The starting design was a 93-residue minibinder directed at a response regulator from Bacteroidota, whose sequence here may cover only one domain. All structures and effects on binding described below were computed with a structure prediction model, and none was measured in a laboratory.

Target sequence: MSIKTAPSQFIIIDDDPISNLLCRISIKSYFKDSTILTFSFPEQGFEYIASEYSQSSSLLPIILFLDINMPIWSGWDFLEHFEKLRNLKASFKIYIMSSSIDANDVARADANKNVIDYIKKPFNRACLVKISEDYLKESQDSAV

Starting design: QITKKTFIAILRLLIDLIIDEDDSEDFKEFVEFYRKVEKKYEKGGGGDDPDEPPDSSDIKKFIKKARKYLKKYKKAKDNPDLKELIEFLLSLN

This is the structural model for those sequences.
């Protein structure tokens, strides 16, 4: 039985192509065997998740980086739709991204059980170190 | 159109990728350039707005260094992420 010590599946939902480039390259260079999907339109990201993970399972958690400030569907709108999904066959660890730290947004993120943390943009590698450490800790805490 | 803070973030990522691959003299040039730009754009000093675009002179200086690096180093050509990031920055002009 092998134990996964690093996350390997990532989805990025951000309408800013520069932010998507930064995030994708940072993830790929740090987690070299990772699969990374990017969506510039949150509704398309939502439709992908709803379709892909209602029919096919993933044994490994999906890490989702979700921008808040998007036109038409904000990250909050995305989360509202996401929470209504009933038949997901994968676990998601959601990280909210924003250009500014707003105490109300932080409190709102903290209140959402699917949201792990709140990340200030521009994206950098420092958050990946923490994600890796948290992932390893959860792997070690799992008794088989 | 990128901002000063985004330009700095891209430069930082570039440095991280170069550290992973090479510790050459050209790497020292990128680190020195990054430190000068970071200090120049440091918030709290003299009315710099990190949400505004970077100075065109800083982009031109970067372009010069990036072209030199790409011509000199095979590793940059063998690392598609590093190449993609450099080419994006070159496209800003």
């Amino acid at each position: 039985m092998s134990i996964k010590t690093a996350p390997s599946q990532f989805i990025i939902i951000d309408d800013d192509p520069i932010s998507n480039l930064l995030c994708r390259i940072s993830i790929k260079s740090y987690f070299k065997d990772s699969t990374i999907l990017t969506f510039s339109f949150p509704e398309q990201g939502f439709e992908y998740i709803a379709s892909e993970y209602s029919q096919s399972s993933s044994l490994l958690p999906i890490i989702l980086f979700l921008d808040i400030n998007m036109p038409i569907w904000s990250g909050w709108d995305f989360l509202e739709h996401f929470e209504k999904l009933r038949n997901l066959k994968a676990s998601f660890k959601i990280y909210i991204m924003s250009s500014s730290i707003d105490a109300n947004d932080v409190a709102r993120a903290d209140a959402n059980k699917n949201v792990i943390d709140y990340i200030k943009k521009p994206f950098n590698r420092a958050c990946l170190v923490k994600i890796s450490e948290d992932y390893l800790k959860e792997s070690q805490d799992s008794a088989v | 159109q990128i901002t000063k803070k985004t330009f700095i973030a891209i430069l930082r990522l570039l440095i991280d990728l170069i550290i992973d691959e090479d510790d050459s003299e050209d790497f020292k040039e990128f680190v020195e350039f990054y430190r000068k730009v970071e200090k120049k754009y440091e918030k709290g000093g003299g009315g710099d707005d990190p949400d505004e675009p970077p100075d065109s002179s800083d982009i031109k200086k970067f372009i010069k260094k990036a072209r030199k690096y790409l011509k000199k180093y095979k590793k940059a050509k063998d690392n598609p992420d590093l190449k993609e990031l450099i080419e994006f920055l070159l496209s800003l002009n």

The binder met the target mainly through helices 1 and 5. On helix 1, K5 and A9 rested against target P122, I10 against target L22, and L13 against target L22, I25 and S26. Binder D16 lay alongside target R125, with which binder D20 formed a salt bridge. On helix 5, D81 and L85 touched target I25, F88 covered target I18 and L21, and E84 contacted target L21 while pairing with target R24. Binder I2, in a loop, also reached target I18.

## Mutant 1

The first mutant changed E to L at position 21, D to N at position 23 and R to K at position 67. These binder residues, in helix 1, a loop and helix 3 respectively, had no lasting contact with the target. Predicted affinity was higher, and the mutant became the working design. The new residues also stayed clear of the target, so contacts did not explain the gain.

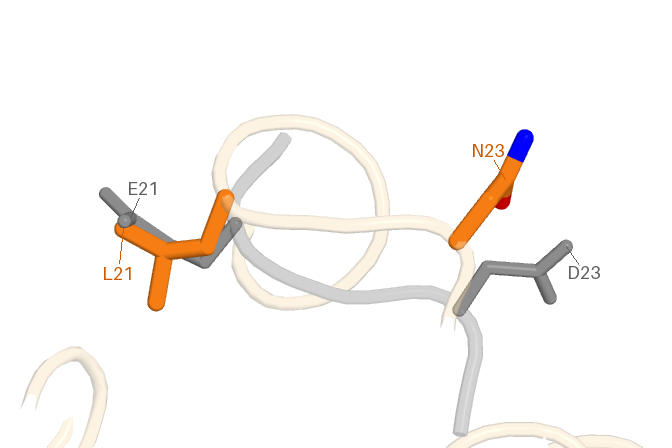
Binder substitutions E to L at position 21 and D to N at position 23, with old side chains gray and new ones orange; target residues, blue in close-ups, are too distant to appear here. These views use one predicted model apiece and draw its polar contacts as dashes; the text counts only contacts that most of the models share.

## Mutant 2

Next came D to V at position 22 and D to P at position 55, both in loops, with K to R at position 77 in helix 4 and L to I at position 82 in helix 5. None of the original residues consistently touched the target. Predicted affinity rose, and all four substitutions were carried forward. The replacements remained outside the interface, but binder L17 now lay against target I25. A small adjustment in helix packing may have helped, although no single substitution could be credited.

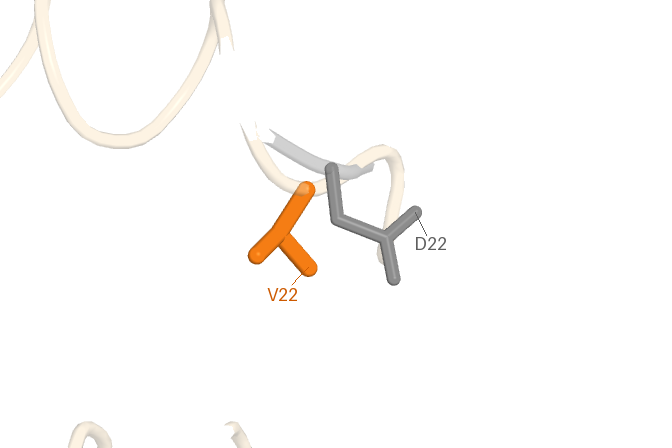
Binder D to V at position 22, with no target residue near enough to draw.

## Mutant 3

This mutant combined D to E at position 16, G to E at position 44 and F to N at position 88. In the working design, D16 formed a salt bridge with target R125, F88 covered target I18 and L21, and G44 lay in a loop outside the interface. Predicted affinity was much lower, and the substitutions were discarded. E16 only grazed target R125, and binder D20 lost its salt bridge. N88 kept the same neighbours, but a small polar amide probably covered them less well than an aromatic ring.

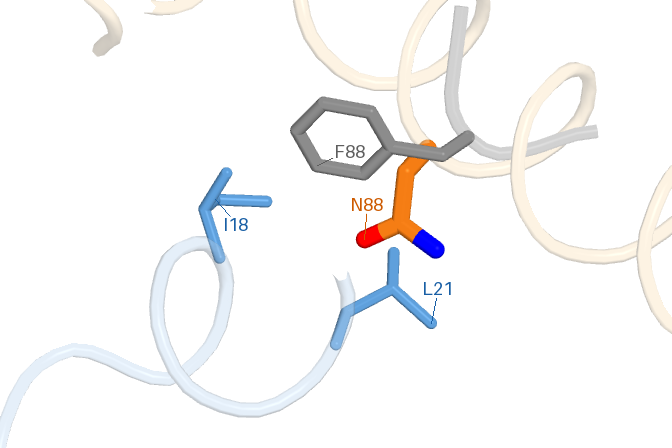
Binder F to N at position 88, beside target I18 and L21.

## Mutant 4

The substitutions were Q to S at position 1, I to L at position 8 and N to D at position 79. Q1 had brushed target I18, whereas I8 in helix 1 and N79 in a loop had no regular partner on the target. Predicted affinity was essentially unchanged, and the working design was kept. None of the new residues engaged the target, suggesting that the light contact from Q1 mattered little.

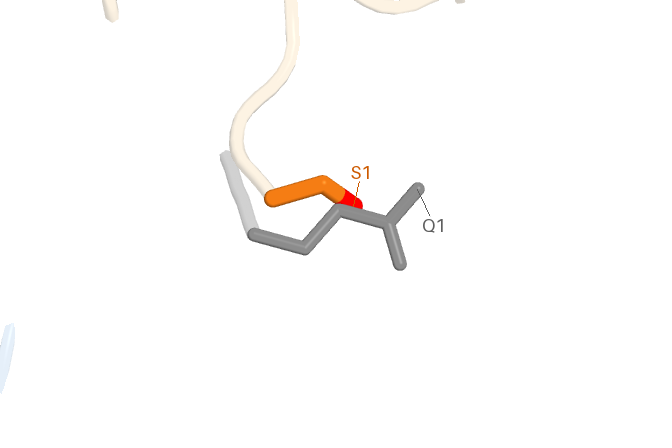
Binder Q to S at position 1, with no target residue within drawing range.

## Mutant 5

Here D to E at position 16 and D to E at position 20 accompanied K to R at position 64 and L to Q at position 70. Both aspartates had paired with target R125, while the other sites lay in helix 3, off the interface. The mutant was set aside with far lower predicted affinity. Both glutamates still bridged to target R125, and E20 also reached target K32, but binder L17 left target I25. These contacts did not readily account for so large a loss.

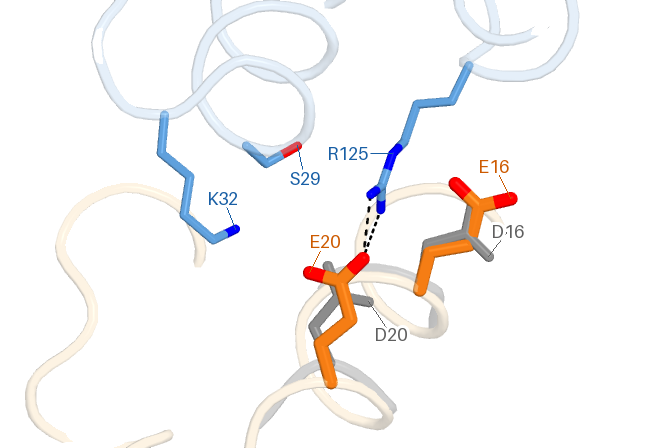
Binder D to E at positions 16 and 20, with target S29, K32 and R125.

## Mutant 6

This mutant carried I to V at position 10, D to E at position 16 and D to E at position 81, where the old residues touched target L22, R125 and I25, respectively. Predicted affinity was lower, so the working design stood. V10 and E81 kept their partners, but E16 scarcely reached target R125. Binder K5, L17 and L85 lost contact with target P122, I25 and L21, respectively. Small changes in side-chain length may together have loosened the fit.

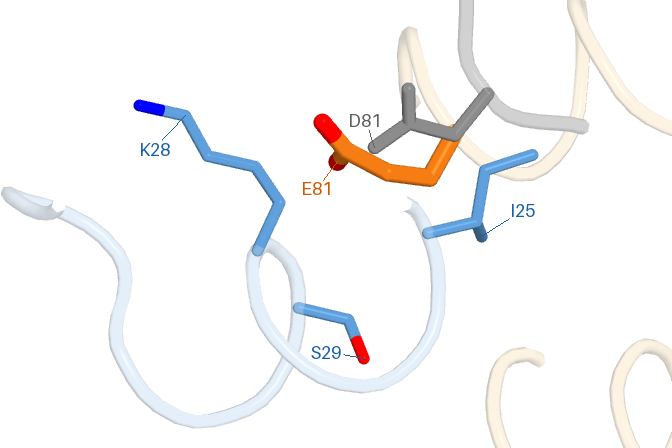
Binder D to E at position 81, near target I25, K28 and S29.

## Mutant 7

L to A at position 17 was combined with D to F at position 81 and E to Q at position 84. All three original residues touched target I25, and E84 also met target L21 and R24. Predicted affinity fell sharply, and the mutant was dropped. No reliable binding arrangement emerged. Shortening the leucine, adding a bulky ring and removing the charge opposite target R24 were all plausible causes.

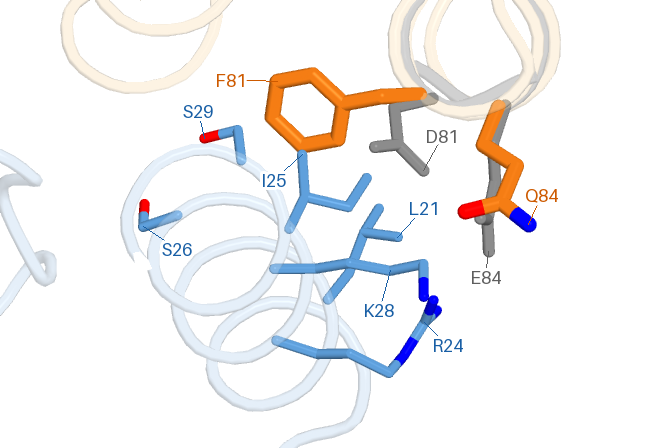
Binder D to F at position 81 and E to Q at position 84, overlaid on the earlier design's pose, with target residues including L21, R24 and I25.

## Mutant 8

Helix 1 received K to F at position 5, T to L at position 6, D to Q at position 16 and D to Q at position 20. K5 had rested on target P122, T6 had skimmed target I18, L22 and P122, and both aspartates had paired with target R125. With much lower predicted affinity, the mutant was not retained. F5 stayed on target P122 and L6 settled against target I18, but Q16 disengaged and Q20 hydrogen-bonded to target S29. The added hydrophobic surface probably could not compensate for leaving target R125 without an acidic partner.

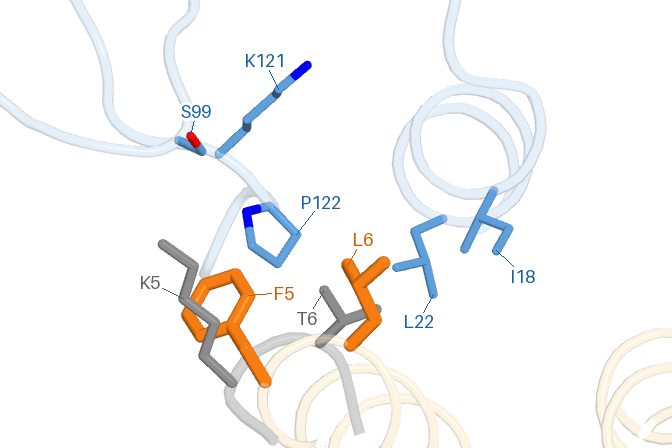
Binder K to F at position 5 and T to L at position 6, with target I18, L22, S99, K121 and P122.

## Mutant 9

The changes were L to F at position 13, D to N at position 20 and D to E at position 81. L13 had sat among target L22, I25 and S26, with D20 at target R125 and D81 at target I25. Predicted affinity was far below that of the working design, which remained in place. F13 traded target I25 for F123, N20 hardly met target R125, and E81 kept its contact. Binder D16 lost its salt bridge, L17 left target I25, and K5 exchanged target P122 for a hydrogen bond to the target S99 backbone. Both the larger ring and the missing charge may have unsettled helix 1.

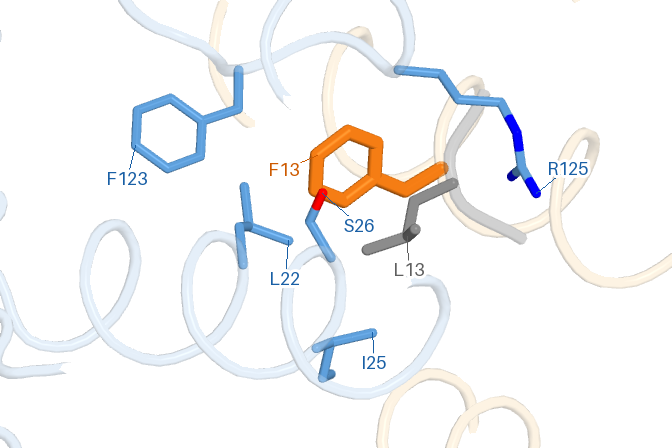
Binder L to F at position 13, among target L22, I25, S26, F123 and R125.

## Mutant 10

This mutant introduced Q to K at position 1, A to G at position 9, I to A at position 10 and L to H at position 13. Q1 had grazed target I18, A9 had touched target P122, and I10 and L13 had shared target L22, with L13 extending to target I25 and S26. A large drop in predicted affinity ruled it out, and the binder could not be placed with confidence. The likely costs were reduced hydrophobic surface and a helix-weakening glycine.

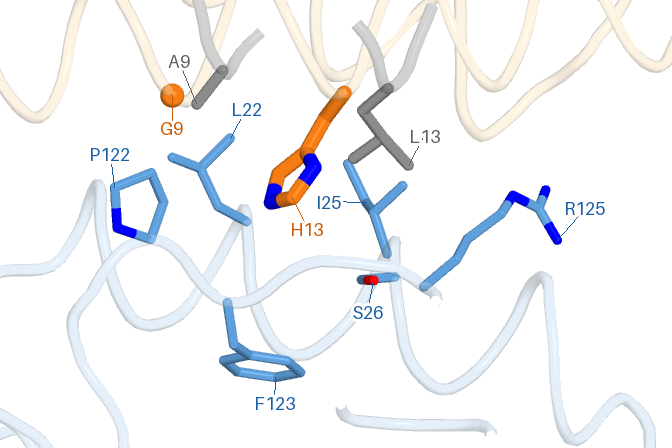
Binder L to H at position 13 and A to G at position 9, with target residues including L22, I25, S26 and P122.

## Mutant 11

K to R at position 5, L to R at position 13 and L to G at position 17 were made together. K5 had contacted target P122, both leucines had met target I25, and L13 had also met target L22 and S26. Predicted affinity was much lower, and nothing was carried forward. The modelled placement was uncertain. Putting a charge against a largely nonpolar patch while removing a neighbouring leucine probably disfavoured binding.

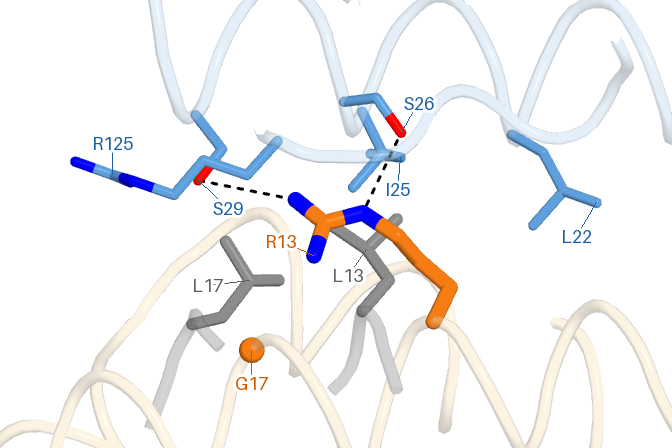
Binder L to R at position 13 and L to G at position 17, with target L22, I25, S26, S29 and R125.

## Mutant 12

The next set was D to Y at position 16, L to S at position 17 and E to W at position 84. D16 had paired with target R125 and L17 had touched target I25, while E84 had met target L21, R24 and I25. The mutant had far lower predicted affinity and was discarded. No dependable complex was obtained, possibly because bulky aromatics had replaced acids facing target arginines and serine offered little hydrophobic surface.

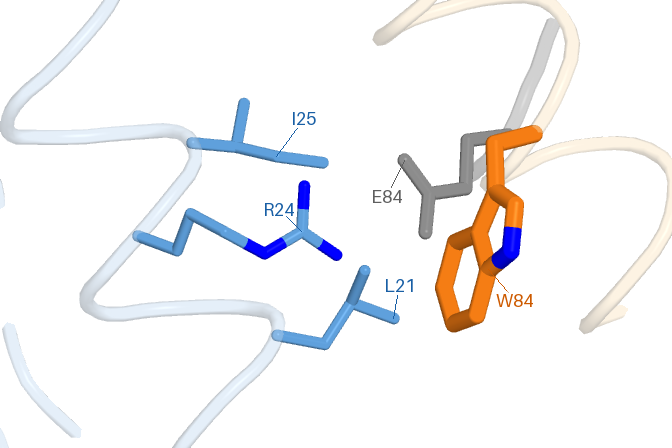
Binder E to W at position 84, superimposed on the earlier design's pose, beside target L21, R24 and I25.

## Mutant 13

This mutant changed I to F at position 2, L to V at position 13 and E to Y at position 84. I2 had touched target I18; L13 had met target L22, I25 and S26; and E84 had met target L21, R24 and I25. Predicted affinity dropped steeply, leaving the working design unchanged. F2 came away from the target, V13 no longer reached target S26, and Y84 retained only target L21. Binder K5 and D16 also lost their partners. New contacts from binder D20 to target S29 and binder L85 to target L22 apparently did not offset these losses.

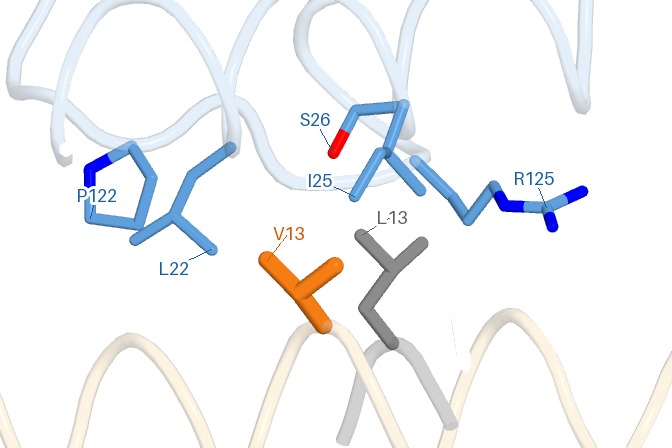
Binder L to V at position 13, with target L22, I25, S26, P122 and R125.

## Mutant 14

Q to R at position 1 and T to L at position 6 were joined by L to D at position 13 and D to S at position 16. Q1 and T6 had made only glancing contacts, whereas L13 had occupied the patch around target L22 and D16 had paired with target R125. The result was a much lower predicted affinity, and the mutant was rejected. The binder shifted: I2 left target I18, D20 lost its salt bridge, and D81 moved from target I25 to L21 and R24. R1, L6 and S16 made little or no contact. D13 still faced target L22 and I25, where burying a carboxylate was probably costly.

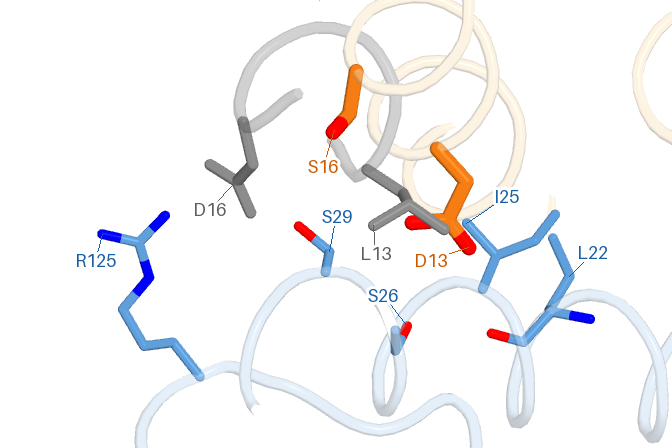
Binder L to D at position 13 and D to S at position 16, with target L22, I25, S26, S29 and R125.

## Mutant 15

The substitutions were L to T at position 13, D to W at position 16 and F to V at position 88. L13 had touched target L22, I25 and S26, D16 had bridged to target R125, and F88 had spanned target I18 and L21. Predicted affinity was far lower, so the working design was kept. T13 lost target S26, V88 lost target L21, and W16 lay on target R125 without a charge to pair with it. Target I18 gained binder I10 but lost binder I2. Reduced side-chain coverage and the missing acid may both have contributed.

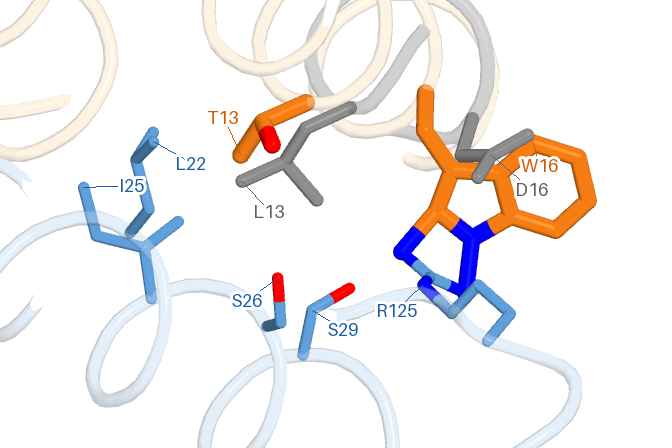
Binder L to T at position 13 and D to W at position 16, with target L22, I25, S26, S29 and R125.

## Mutant 16

This mutant combined T to E at position 6, D to E at position 20 and N to D at position 79. T6 had lightly touched target I18, L22 and P122, D20 had paired with target R125, and N79 had been outside the interface. Predicted affinity stayed about level, and the substitutions were not adopted. E6 lay against target I18 but near the like charge of target D16, while binder A9 gained target L22. The binder's own D16 lost target R125, and L17 lost target I25. E20 preserved its salt bridge, which together with the new packing may have balanced the losses.

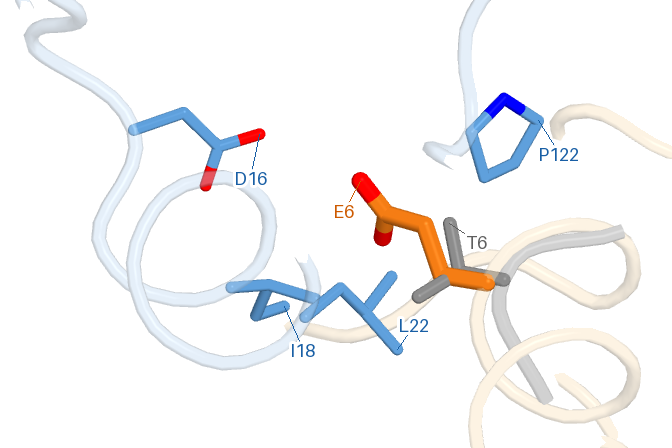
Binder T to E at position 6, near target D16, I18, L22 and P122.

## Mutant 17

L to R at position 17, D to R at position 81 and E to R at position 84 came with F to Y at position 88. The first three sites had bordered target I25, with E84 also pairing with target R24, and F88 had covered target I18 and L21. Predicted affinity fell a long way, and the mutant was dropped. Its position on the target was unresolved. The new arginines may have been repelled by target R24 and K28.

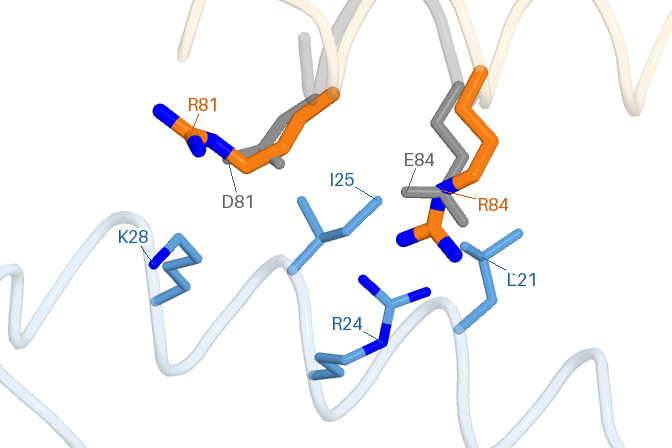
Binder E to R at position 84 and D to R at position 81, placed on the earlier design's pose, with target L21, R24, I25 and K28.

## Mutant 18

This mutant carried A to L at position 9, D to I at position 81, L to F at position 85 and F to R at position 88. A9 had rested on target P122, and the helix 5 residues had together covered target I18, L21 and I25. Predicted affinity was much lower, and the working design was retained. No trustworthy arrangement was found. Crowding at positions 9 and 85, or a charge facing nonpolar residues at position 88, could have been responsible.

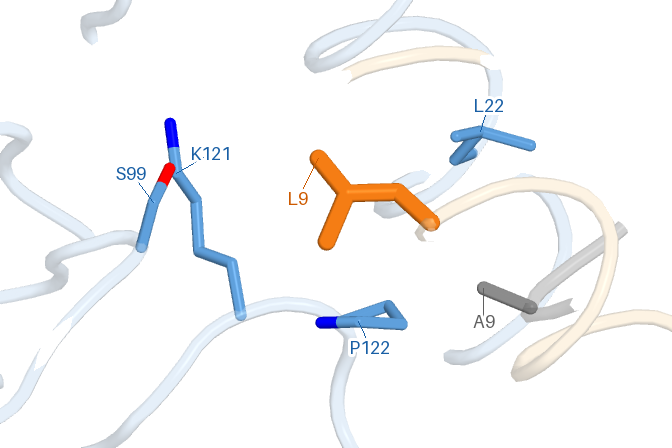
Binder A to L at position 9, with target L22, S99, K121 and P122.

## The best design and the target's preferences

Mutant 2 was the best design overall, with higher predicted affinity than the start. It carried L21, N23 and K67 from the first mutant and added V22, P55, R77 and I82. Its interface was confidently predicted, although none of these binder residues made sustained contact with the target.

Final design: QITKKTFIAILRLLIDLIIDLVNSEDFKEFVEFYRKVEKKYEKGGGGDDPDEPPPSSDIKKFIKKAKKYLKKYKKARDNPDIKELIEFLLSLN

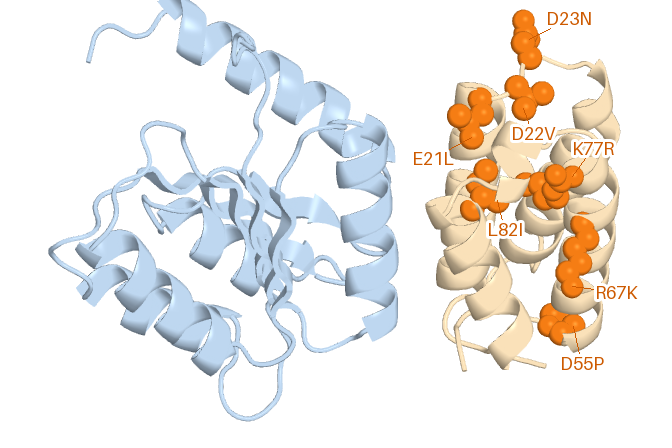
The whole final complex, with the target pale blue, the binder pale orange and side chains that differ from the start shown as orange spheres.

The predictions favoured a binder that covered the hydrophobic patch of target I18, L21, L22 and I25 and offered acids to the flanking R24 and R125. On the binder, this meant aliphatic side chains at I2, I10, L13, L17 and L85, an aromatic ring at F88, and a small A9 beside K5 at target P122. Binder E84 paired with target R24, D81 bordered target I25, and D16 and D20 paired with target R125. Glutamate was tolerated at binder position 20 in one combination, whereas every mutant replacing binder D16, even with glutamate, had lower predicted affinity.

Because substitutions always came in groups, the preference at each position remained an inference. With that caveat, the predictions favoured keeping leucine at position 13 and phenylalanine at position 88, and avoiding polar or truncated replacements in the hydrophobic centre, extra bulk at positions 9 and 85, neutral replacements for the interface acids, and positive charge facing target R24.